The target is a dynein light chain from Anaeramoeba flamelloides, and the binder is a nanobody.

Target sequence: MSNQKTPILFIEIEGNDMKNEMRRDAVEVAVQGLNNQKLTSELEVAKFIKKKFDSKYGETWVCVVGSEFGSVVTPMPGHYILFRVGNMSIQLFKLKK

Starting nanobody: QVQLQESGGGLVAAGGSLRLSCAASGNVPSINIMGWYRQAPGKERELVASIYRDGSTDYADSVKGRFTISRDNAKNTVYLAMASLKPEDTAVYYCAAIVITPLDDNDNIDAFVEYWGQGTQVTVSS

Structure prediction before any mutation:
Amino acid sequence: MSNQKTPILFIEIEGNDMKNEMRRDAVEVAVQGLNNQKLTSELEVAKFIKKKFDSKYGETWVCVVGSEFGSVVTPMPGHYILFRVGNMSIQLFKLKK
Amino acid sequence: QVQLQESGGGLVAAGGSLRLSCAASGNVPSINIMGWYRQAPGKERELVASIYRDGSTDYADSVKGRFTISRDNAKNTVYLAMASLKPEDTAVYYCAAIVITPLDDNDNIDAFVEYWGQGTQVTVSS
Repeated sequence: MSNQKTPILFIEIEGNDMKNEMRRDAVEVAVQGLNNQKLTSELEVAKFIKKKFDSKYGETWVCVVGSEFGSVVTPMPGHYILFRVGNMSIQLFKLKK
Repeated sequence: QVQLQESGGGLVAAGGSLRLSCAASGNVPSINIMGWYRQAPGKERELVASIYRDGSTDYADSVKGRFTISRDNAKNTVYLAMASLKPEDTAVYYCAAIVITPLDDNDNIDAFVEYWGQGTQVTVSS
């Protein structure tokens, strides 16, 4: 009997200057937010990710979640990632002081 | 492959308590997220609780304050302590594990894999 019933999804990193631990945290928190059935909108997922990162890495993080968007930002160095989980793009970065 | 085995289900009177366990076995990689889901007859499967690698947790509103998820990382085991049980908690409870694994040498692609247990029945009598 197989324990695996869900298709494998790919997570594609489209831009990143985070160190490995922070990158892994970003992906994991996004996956948890997208799997959480109480978070029923892209805005709620973005708030969840932002809150987790503000708590762990200090304020002030910005998170954008959506299927298609363009953006230009100038984040704090080492604190930027853009990735896709399935059809959902997540941009997460920390503002420069 | 990863196998998940639940235990601790059963019949309990309303107001009672149960503790579910879920052990991961087989070729176990580092599991990123573990959680409990439940499915009552005629309803969709719903998330009950999740526990994160950093120890943080999330709960469904319907169980918050009554259920507690915890994890023993050394044993790759997750627990669900259920208190103040109600008849509406009656369901098959499934353990789930989420593994996120890098697929390329440059860490540009990760795979997301979900593993599920077979489920354990919890029945709460009125």

Structures and binding outcomes alike are computed here, not measured, so experiments could well disagree with them.

## Trial 1: D110L

This variant swaps the acid at position 110, in CDR3, for leucine, and predicted binding is improved. (Numbering simply runs along each chain.) In the starting design, Asp110 pairs backbone to backbone with the target's Ile11, lies against that residue and forms a salt bridge with the target's Arg23. Leu110 keeps the backbone pairing and the Ile11 contact, loses the salt bridge and adds contact with Val27. A likely reason is that a greasy side chain suits Ile11 and Val27 better than a charged one, even at the price of a salt bridge. D110L is carried forward as the template.

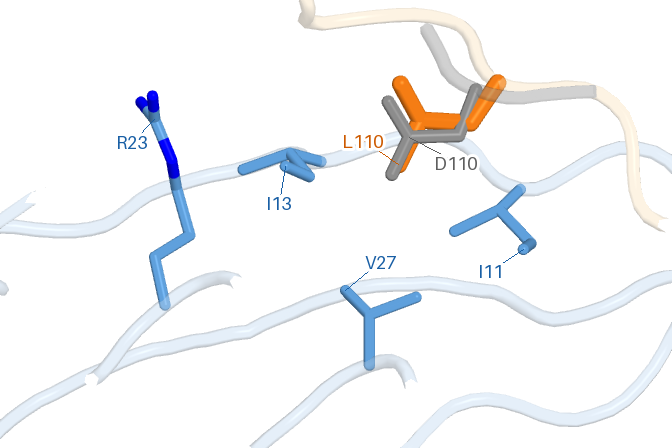
Close-up of D110L, with the old side chain in gray, the new one in orange and the target's Ile11, Ile13, Arg23 and Val27 in blue. Each close-up shows one of several predicted models, with close polar atoms joined by dashes; the text follows the consensus of the predictions, so the two can differ.

## Trial 2: D58I/L110T/E114Y

Here three edits arrive together, one in CDR2 and two in CDR3, and predicted binding is strongly reduced. In the template, Asp58 lightly touches the target's Phe48 and Lys52, Leu110 sits on Ile11 and Val27, and Glu114 hydrogen-bonds to Thr6 and Asn35. The model finds no dependable placement for the variant, so there are no new contacts to interpret. Thr110 is smaller and more polar than leucine, which may hurt beside Ile11, but the trial cannot separate the three edits. The template stays.

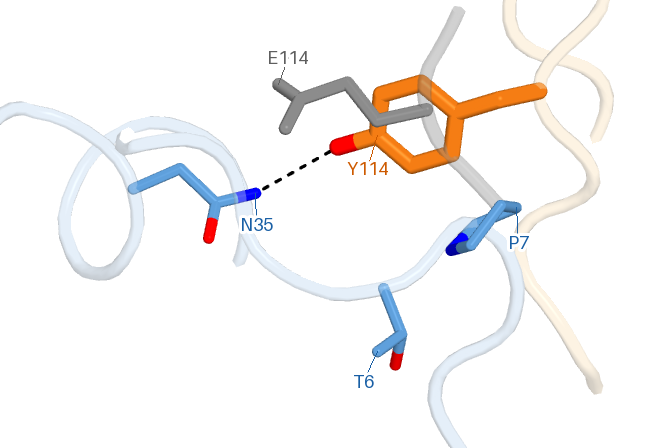
Close-up of E114Y, one of the three edits, with the target's Thr6, Pro7 and Asn35.

## Trial 3: D58N

Now position 58 in CDR2 changes alone, from aspartate to asparagine. Predicted binding is reduced. Asp58's light contact with the target's Phe48 and Lys52 disappears, and Asn58 has no lasting contact of its own. Farther away, the binder's Ile33 and Tyr37 lose their contacts with Gln32, and Glu46 loses Lys38, while Ala111 and Glu114 gain contact with Phe10 and Ile8. The two side chains are close in size, so the missing negative charge near Lys52 is the likeliest cause. The template is unchanged.

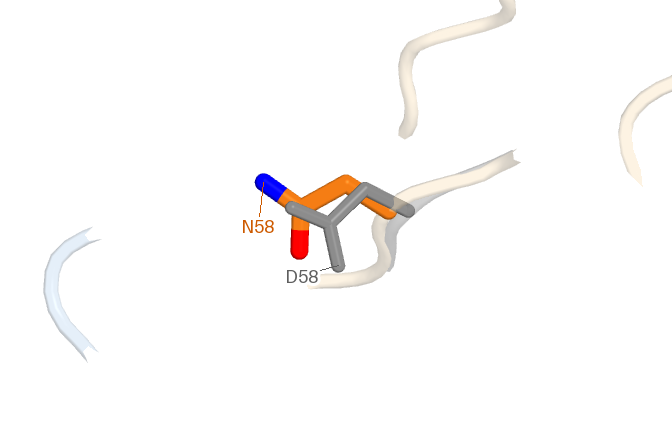
Close-up of D58N, with the old binder laid onto the new pose; no target residue is close enough to be drawn.

## Trial 4: A111L

Position 111, in CDR3, goes from alanine to leucine, and the variant comes out with reduced predicted binding. Ala111 makes only light contact with the target's Ile8 and Leu9. Leu111 settles more firmly against Ile8, so the local contact actually grows. Meanwhile Ile33 and Tyr37 lose Gln32, and Glu46 loses Lys38. The extra bulk probably costs more across the interface than it earns at Ile8. The edit is dropped.

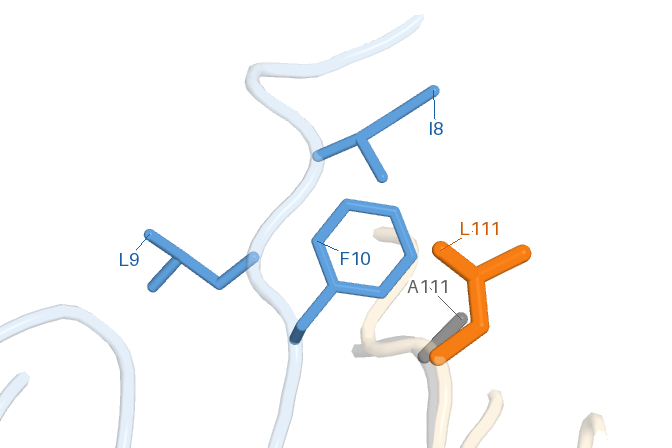
Close-up of A111L, with the target's Ile8, Leu9 and Phe10.

## Trial 5: I33T/L110N/E114N

This variant combines one CDR1 edit with two in CDR3, and predicted binding is strongly reduced. In the template, Ile33 lies against the target's Glu28 and Gln32, Leu110 covers Ile11 and Val27, and Glu114 hydrogen-bonds to Thr6 and Asn35. Again the model cannot place the binder with confidence. Two greasy side chains become polar and an acid loses its charge; any of these could matter, and nothing here tells them apart. The template stays as it was.

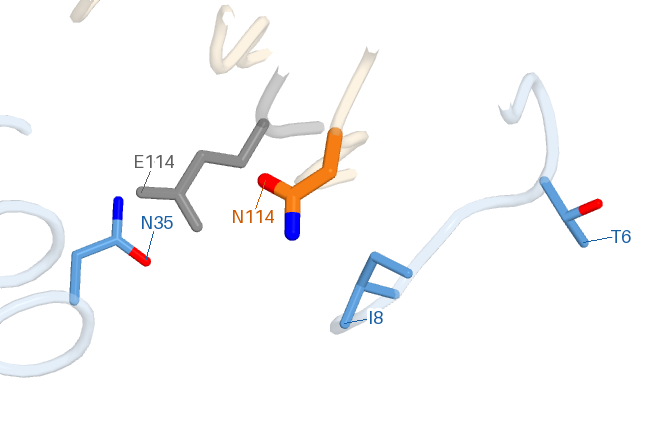
Close-up of E114N, one of the three edits, with the target's Thr6, Ile8 and Asn35.

## Trial 6: D54M

Methionine replaces Asp54 in CDR2, and predicted binding is reduced. Asp54 forms a salt bridge with the target's Lys56, although it also sits near two acids, Glu21 and Asp25. Met54 lies against Asp25 and Lys56, and its backbone hydrogen-bonds to Glu28. The binder's Arg53 gains salt bridges with Asp25 and Glu28, but Ile33 loses Glu28 and Gln32. Losing the charge pairing with Lys56 is a plausible reason for the drop, despite the relief from nearby like charges. The template keeps Asp54.

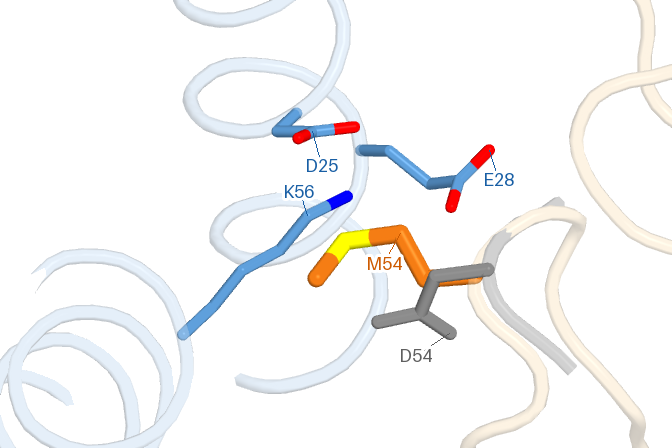
Close-up of D54M, with the old binder laid onto the new pose and the target's Asp25, Glu28 and Lys56.

## Trial 7: D107S

With serine in place of Asp107 in CDR3, predicted binding is reduced. Asp107 touches the target's Ile13 and Arg23 only lightly; Ser107 keeps a light touch on Ile13 and loses Arg23. The whole pose shifts too. Arg53 and Asp54 pick up salt bridges with Glu28 and Lys52, while Asn32 and Ile33 come away from Glu28. An acid near Arg23 is probably worth having, though the shift makes it hard to pin the result on one contact. The edit is not kept.

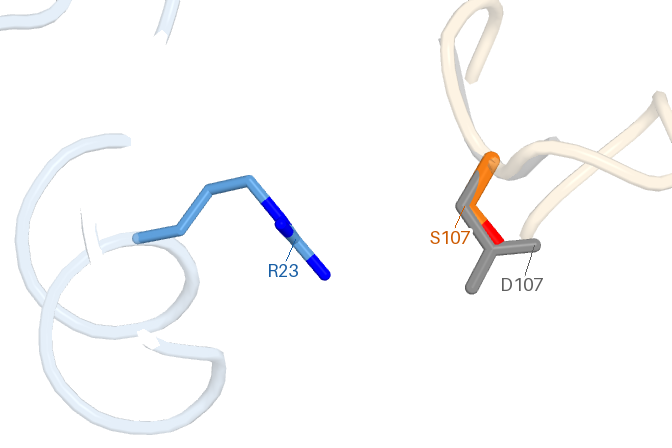
Close-up of D107S, with the target's Arg23.

## Trial 8: A111F

Position 111 comes up again, this time with phenylalanine, and predicted binding is reduced. Ala111 still has only its light contact with the target's Ile8 and Leu9. For Phe111 the model offers no trustworthy pose, so its contacts can't be compared. Like leucine in trial 4, phenylalanine is much larger than alanine, and the simplest inference is that this position has little tolerance for bulk. The template stands.

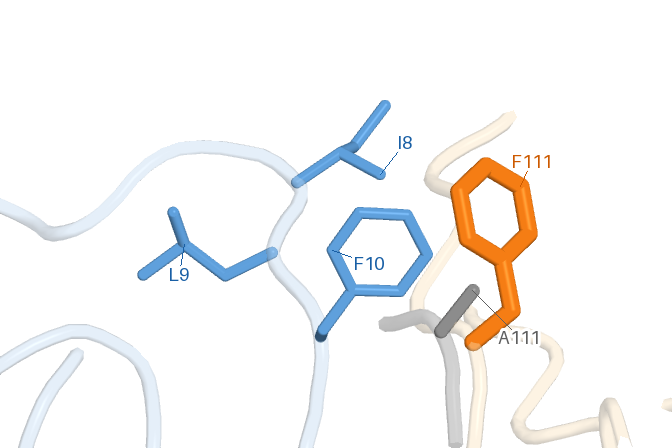
Close-up of A111F, with the target's Ile8, Leu9 and Phe10.

## Trial 9: Y115F

This edit removes only the hydroxyl from Tyr115, near the end of CDR3, and predicted binding is unchanged. Tyrosine and phenylalanine both rest against the target's Lys5. Elsewhere, Arg53 gains contact with Arg24, and Asp58 with Phe48, without any visible benefit overall. The aromatic ring seems to supply what matters here, with the hydroxyl adding little. The variant is not carried forward.

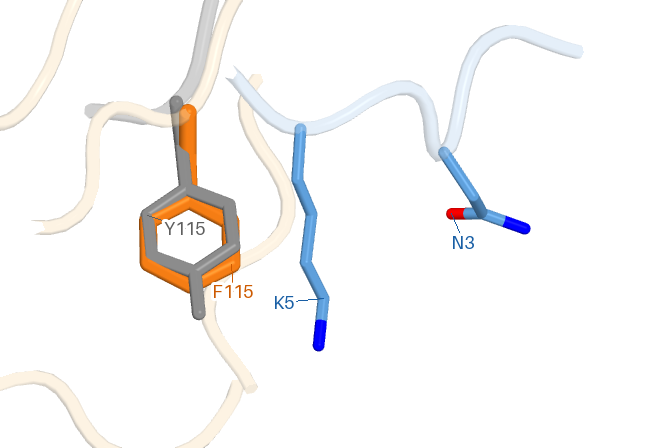
Close-up of Y115F, with the target's Asn3 and Lys5.

## Trial 10: I33Q/I109V/L110F

One CDR1 edit and two CDR3 edits are combined, and predicted binding is reduced. Phe110 keeps the backbone pairing with the target's Ile11 and reaches Ile13 as well as Ile11 and Val27. Val109, like Ile109, makes only light contact. Gln33, however, merely brushes Gln32, where Ile33 lay against both Glu28 and Gln32. Replacing a greasy side chain with a polar one at 33 is a reasonable suspect, but the edits are not tested separately. The template is retained.

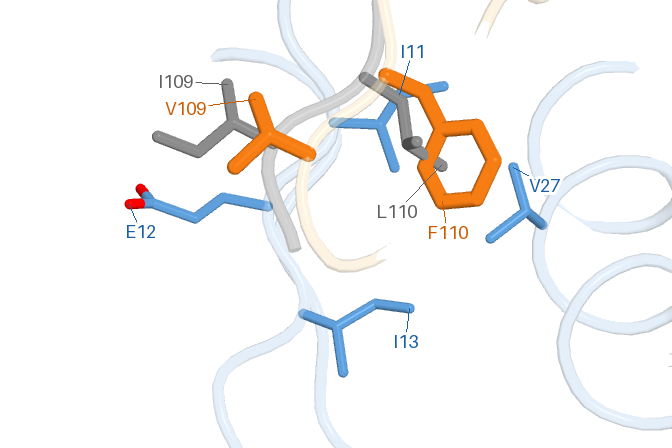
Close-up of L110F and I109V, with the target's Ile11, Glu12, Ile13 and Val27.

## Trial 11: D58G

Glycine takes the place of Asp58 in CDR2, and predicted binding is strongly reduced. The aspartate makes only light contact with the target's Phe48 and Lys52, yet without it the model has no confident placement for the binder. As with asparagine in trial 3, the negative charge near Lys52 is gone, and here the rest of the side chain goes with it. That fits the result, though such slight contacts don't fully explain so large a drop. Asp58 stays in the template.

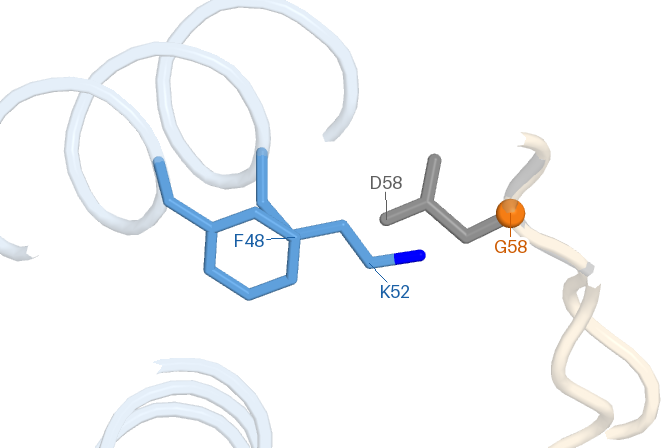
Close-up of D58G, with the variant laid onto the earlier design's pose and the target's Phe48 and Lys52.

## Trial 12: F112L

This CDR3 edit replaces Phe112 with leucine, and predicted binding is greatly improved. Phe112 pairs backbone to backbone with the target's Leu9 and lies against Leu9 and Val31. Leu112 pairs with both Ile8 and Leu9, and its contacts widen to Ile8, Leu9, Ile11 and Val31. The pose shifts, with Ile33 moving from Glu28 and Gln32 to Asn35. A smaller, non-aromatic side chain probably fits better among these aliphatic neighbors. F112L joins D110L in the template.

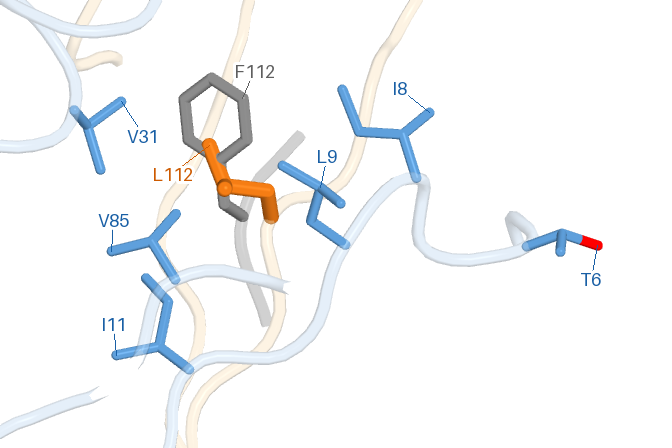
Close-up of F112L, with the target's Thr6, Ile8, Leu9, Ile11, Val31 and Val85.

## Trial 13: Y52T

Threonine replaces Tyr52 in CDR2, and predicted binding is improved. Tyr52 lies against the target's Gln32 and hydrogen-bonds to Asn35; Thr52 only grazes Glu28 and Gln32. Locally that looks like a loss, and the binder's Asp54 also gives up a salt bridge with Lys52. Ile33, though, returns to Glu28 and Gln32 and adds Val31. The smaller side chain may leave room for Ile33 to settle there. Y52T is carried forward.

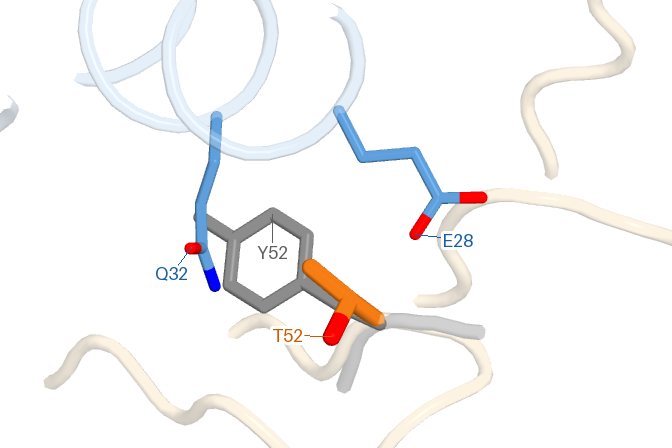
Close-up of Y52T, with the old binder laid onto the new pose and the target's Glu28 and Gln32.

## Trial 14: T52V/R53V/I109G

Two neighboring CDR2 positions and one in CDR3 change together, and predicted binding is reduced. Val52 makes fuller contact with the target's Glu28 and Gln32 than Thr52 does. Val53 only brushes Glu28, whereas Arg53 forms a salt bridge with it while sitting close to the like-charged Arg24. Gly109 still makes only light contact. Losing the charge pairing with Glu28 may contribute, but the three edits can't be untangled. The template does not change.

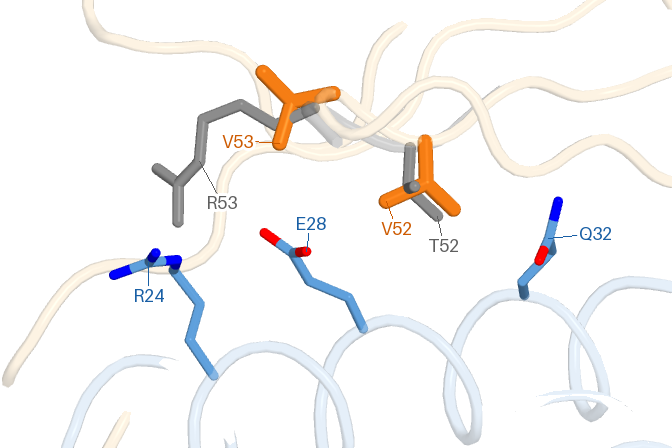
Close-up of T52V and R53V, with the target's Arg24, Glu28 and Gln32.

## Trial 15: R53S/T57L/I98F

Two CDR2 edits and one in CDR3 go in together, and predicted binding is improved. Ser53 hydrogen-bonds to the target's Glu28 through both backbone and side chain, replacing Arg53's salt bridge and removing the like charge near Arg24. Leu57 keeps the backbone hydrogen bond to Lys52 that Thr57 had. Phe98 lies against Asn35, where Ile98 lay against Val31. Ser53's polar contacts with Glu28 offer a plausible reason, but the gain belongs to the set. All three edits enter the template.

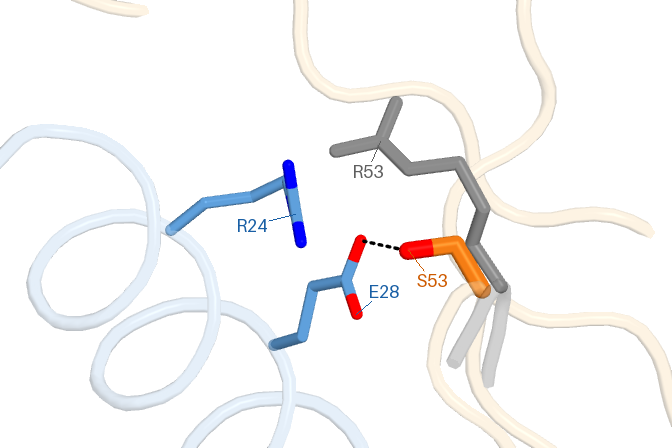
Close-up of R53S, one of the three edits, with the target's Arg24 and Glu28.

## Trial 16: P29S

Pro29, in CDR1, becomes serine, and predicted binding is unchanged. Neither residue has a lasting contact with the target. That is the likely explanation: a side chain away from the interface has little direct say in binding. The template keeps Pro29.

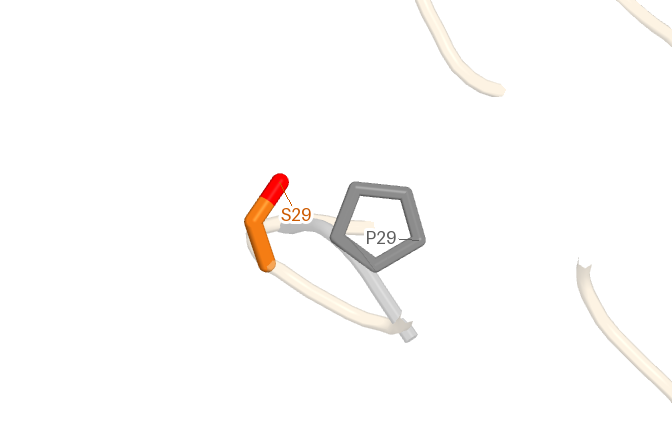
Close-up of P29S; no target residue is close enough to be drawn.

## Trial 17: L110Y

Tyrosine replaces Leu110 in CDR3, leaving predicted binding unchanged. The backbone pairing with the target's Ile11 survives, and the larger Tyr110 reaches Ile13 as well as Ile11. In exchange, Asp107 loses its backbone hydrogen bond to Arg23, and Asn108 loses its contact with Ile13. The gains and losses appear to cancel. The edit is not carried forward.

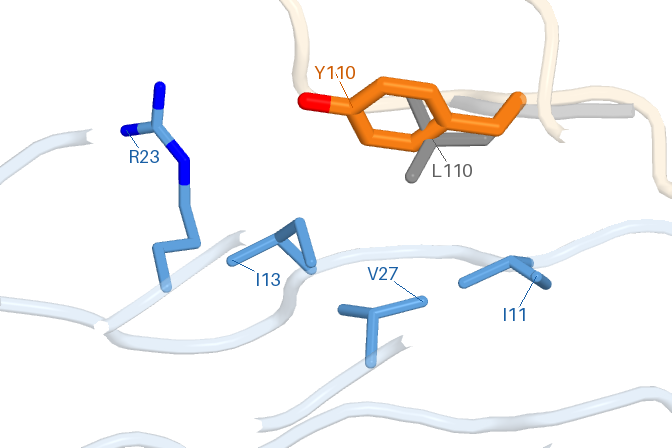
Close-up of L110Y, with the target's Ile11, Ile13, Arg23 and Val27.

## Trial 18: L110F

Phenylalanine at the same position also leaves predicted binding unchanged. Phe110 keeps the pairing with the target's Ile11 and extends to Ile13, just as tyrosine does, and the same contacts of Asp107 and Asn108 are lost. The extra aromatic surface seems to be offset by those losses, with or without a hydroxyl. Leu110 remains.

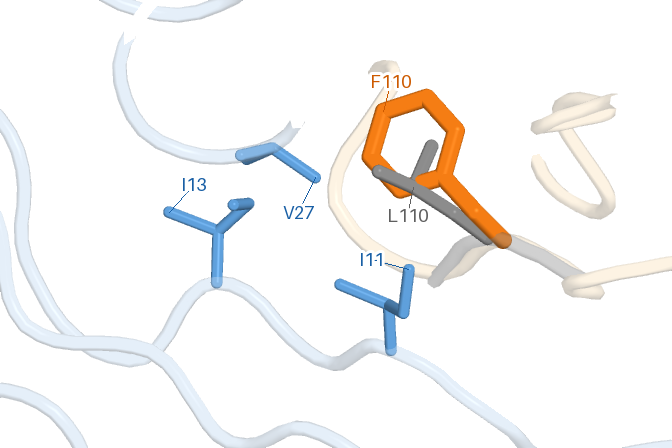
Close-up of L110F, with the target's Ile11, Ile13 and Val27.

## What this target wants from a binder

The best design overall is the template set in trial 15, which carries Y52T, R53S, T57L, I98F, D110L and F112L. Its predicted binding is greatly improved over the starting nanobody.

Final nanobody: QVQLQESGGGLVAAGGSLRLSCAASGNVPSINIMGWYRQAPGKERELVASITSDGSLDYADSVKGRFTISRDNAKNTVYLAMASLKPEDTAVYYCAAFVITPLDDNDNILALVEYWGQGTQVTVSS

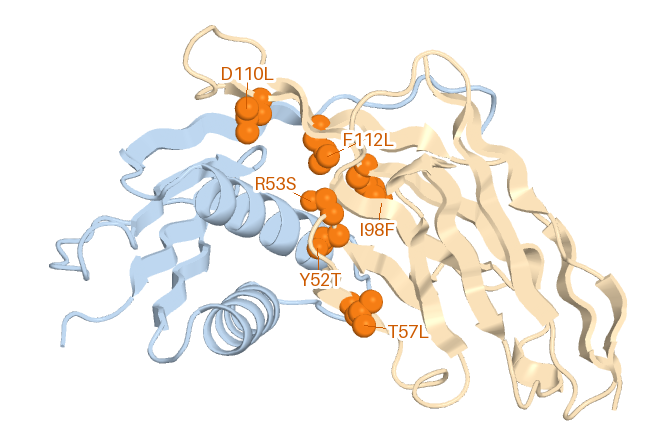
The whole final complex, with the target in pale blue, the binder in pale orange and the side chains that differ from the start as orange spheres.

The core of the modelled interface is CDR3 lying along a target strand, where Asn108, Leu110 and Leu112 pair backbone to backbone with Ile13, Ile11 and Leu9. The predictions favor greasy side chains there. At 110, leucine beats aspartate, and tyrosine or phenylalanine does as well as leucine. At 112, leucine is strongly preferred to phenylalanine. Position 111, between them, is best left as alanine, since both larger side chains tried there reduce predicted binding.

Around that core, the predictions favor keeping three acids near basic target residues: Asp54 by Lys56, Asp58 by Lys52 and Asp107 by Arg23. Every replacement tried at these positions lowers predicted binding, although isoleucine at 58 was tested only alongside other edits.

Against the target's helix, threonine at 52 is favored over tyrosine, perhaps because it makes room for Ile33. Serine at 53 suits Glu28, but its benefit was seen only together with T57L and I98F. Keeping Ile33 and Glu114 looks sensible, with less certainty, because they were changed only in combinations. Positions 29 and 115 tolerate the single edits tried.

The main things to avoid are bulk at 111, loss of the acids at 54, 58 and 107, and judging an edit by its local contacts alone: A111L gains contact and does worse, while Y52T gives contact up and does better.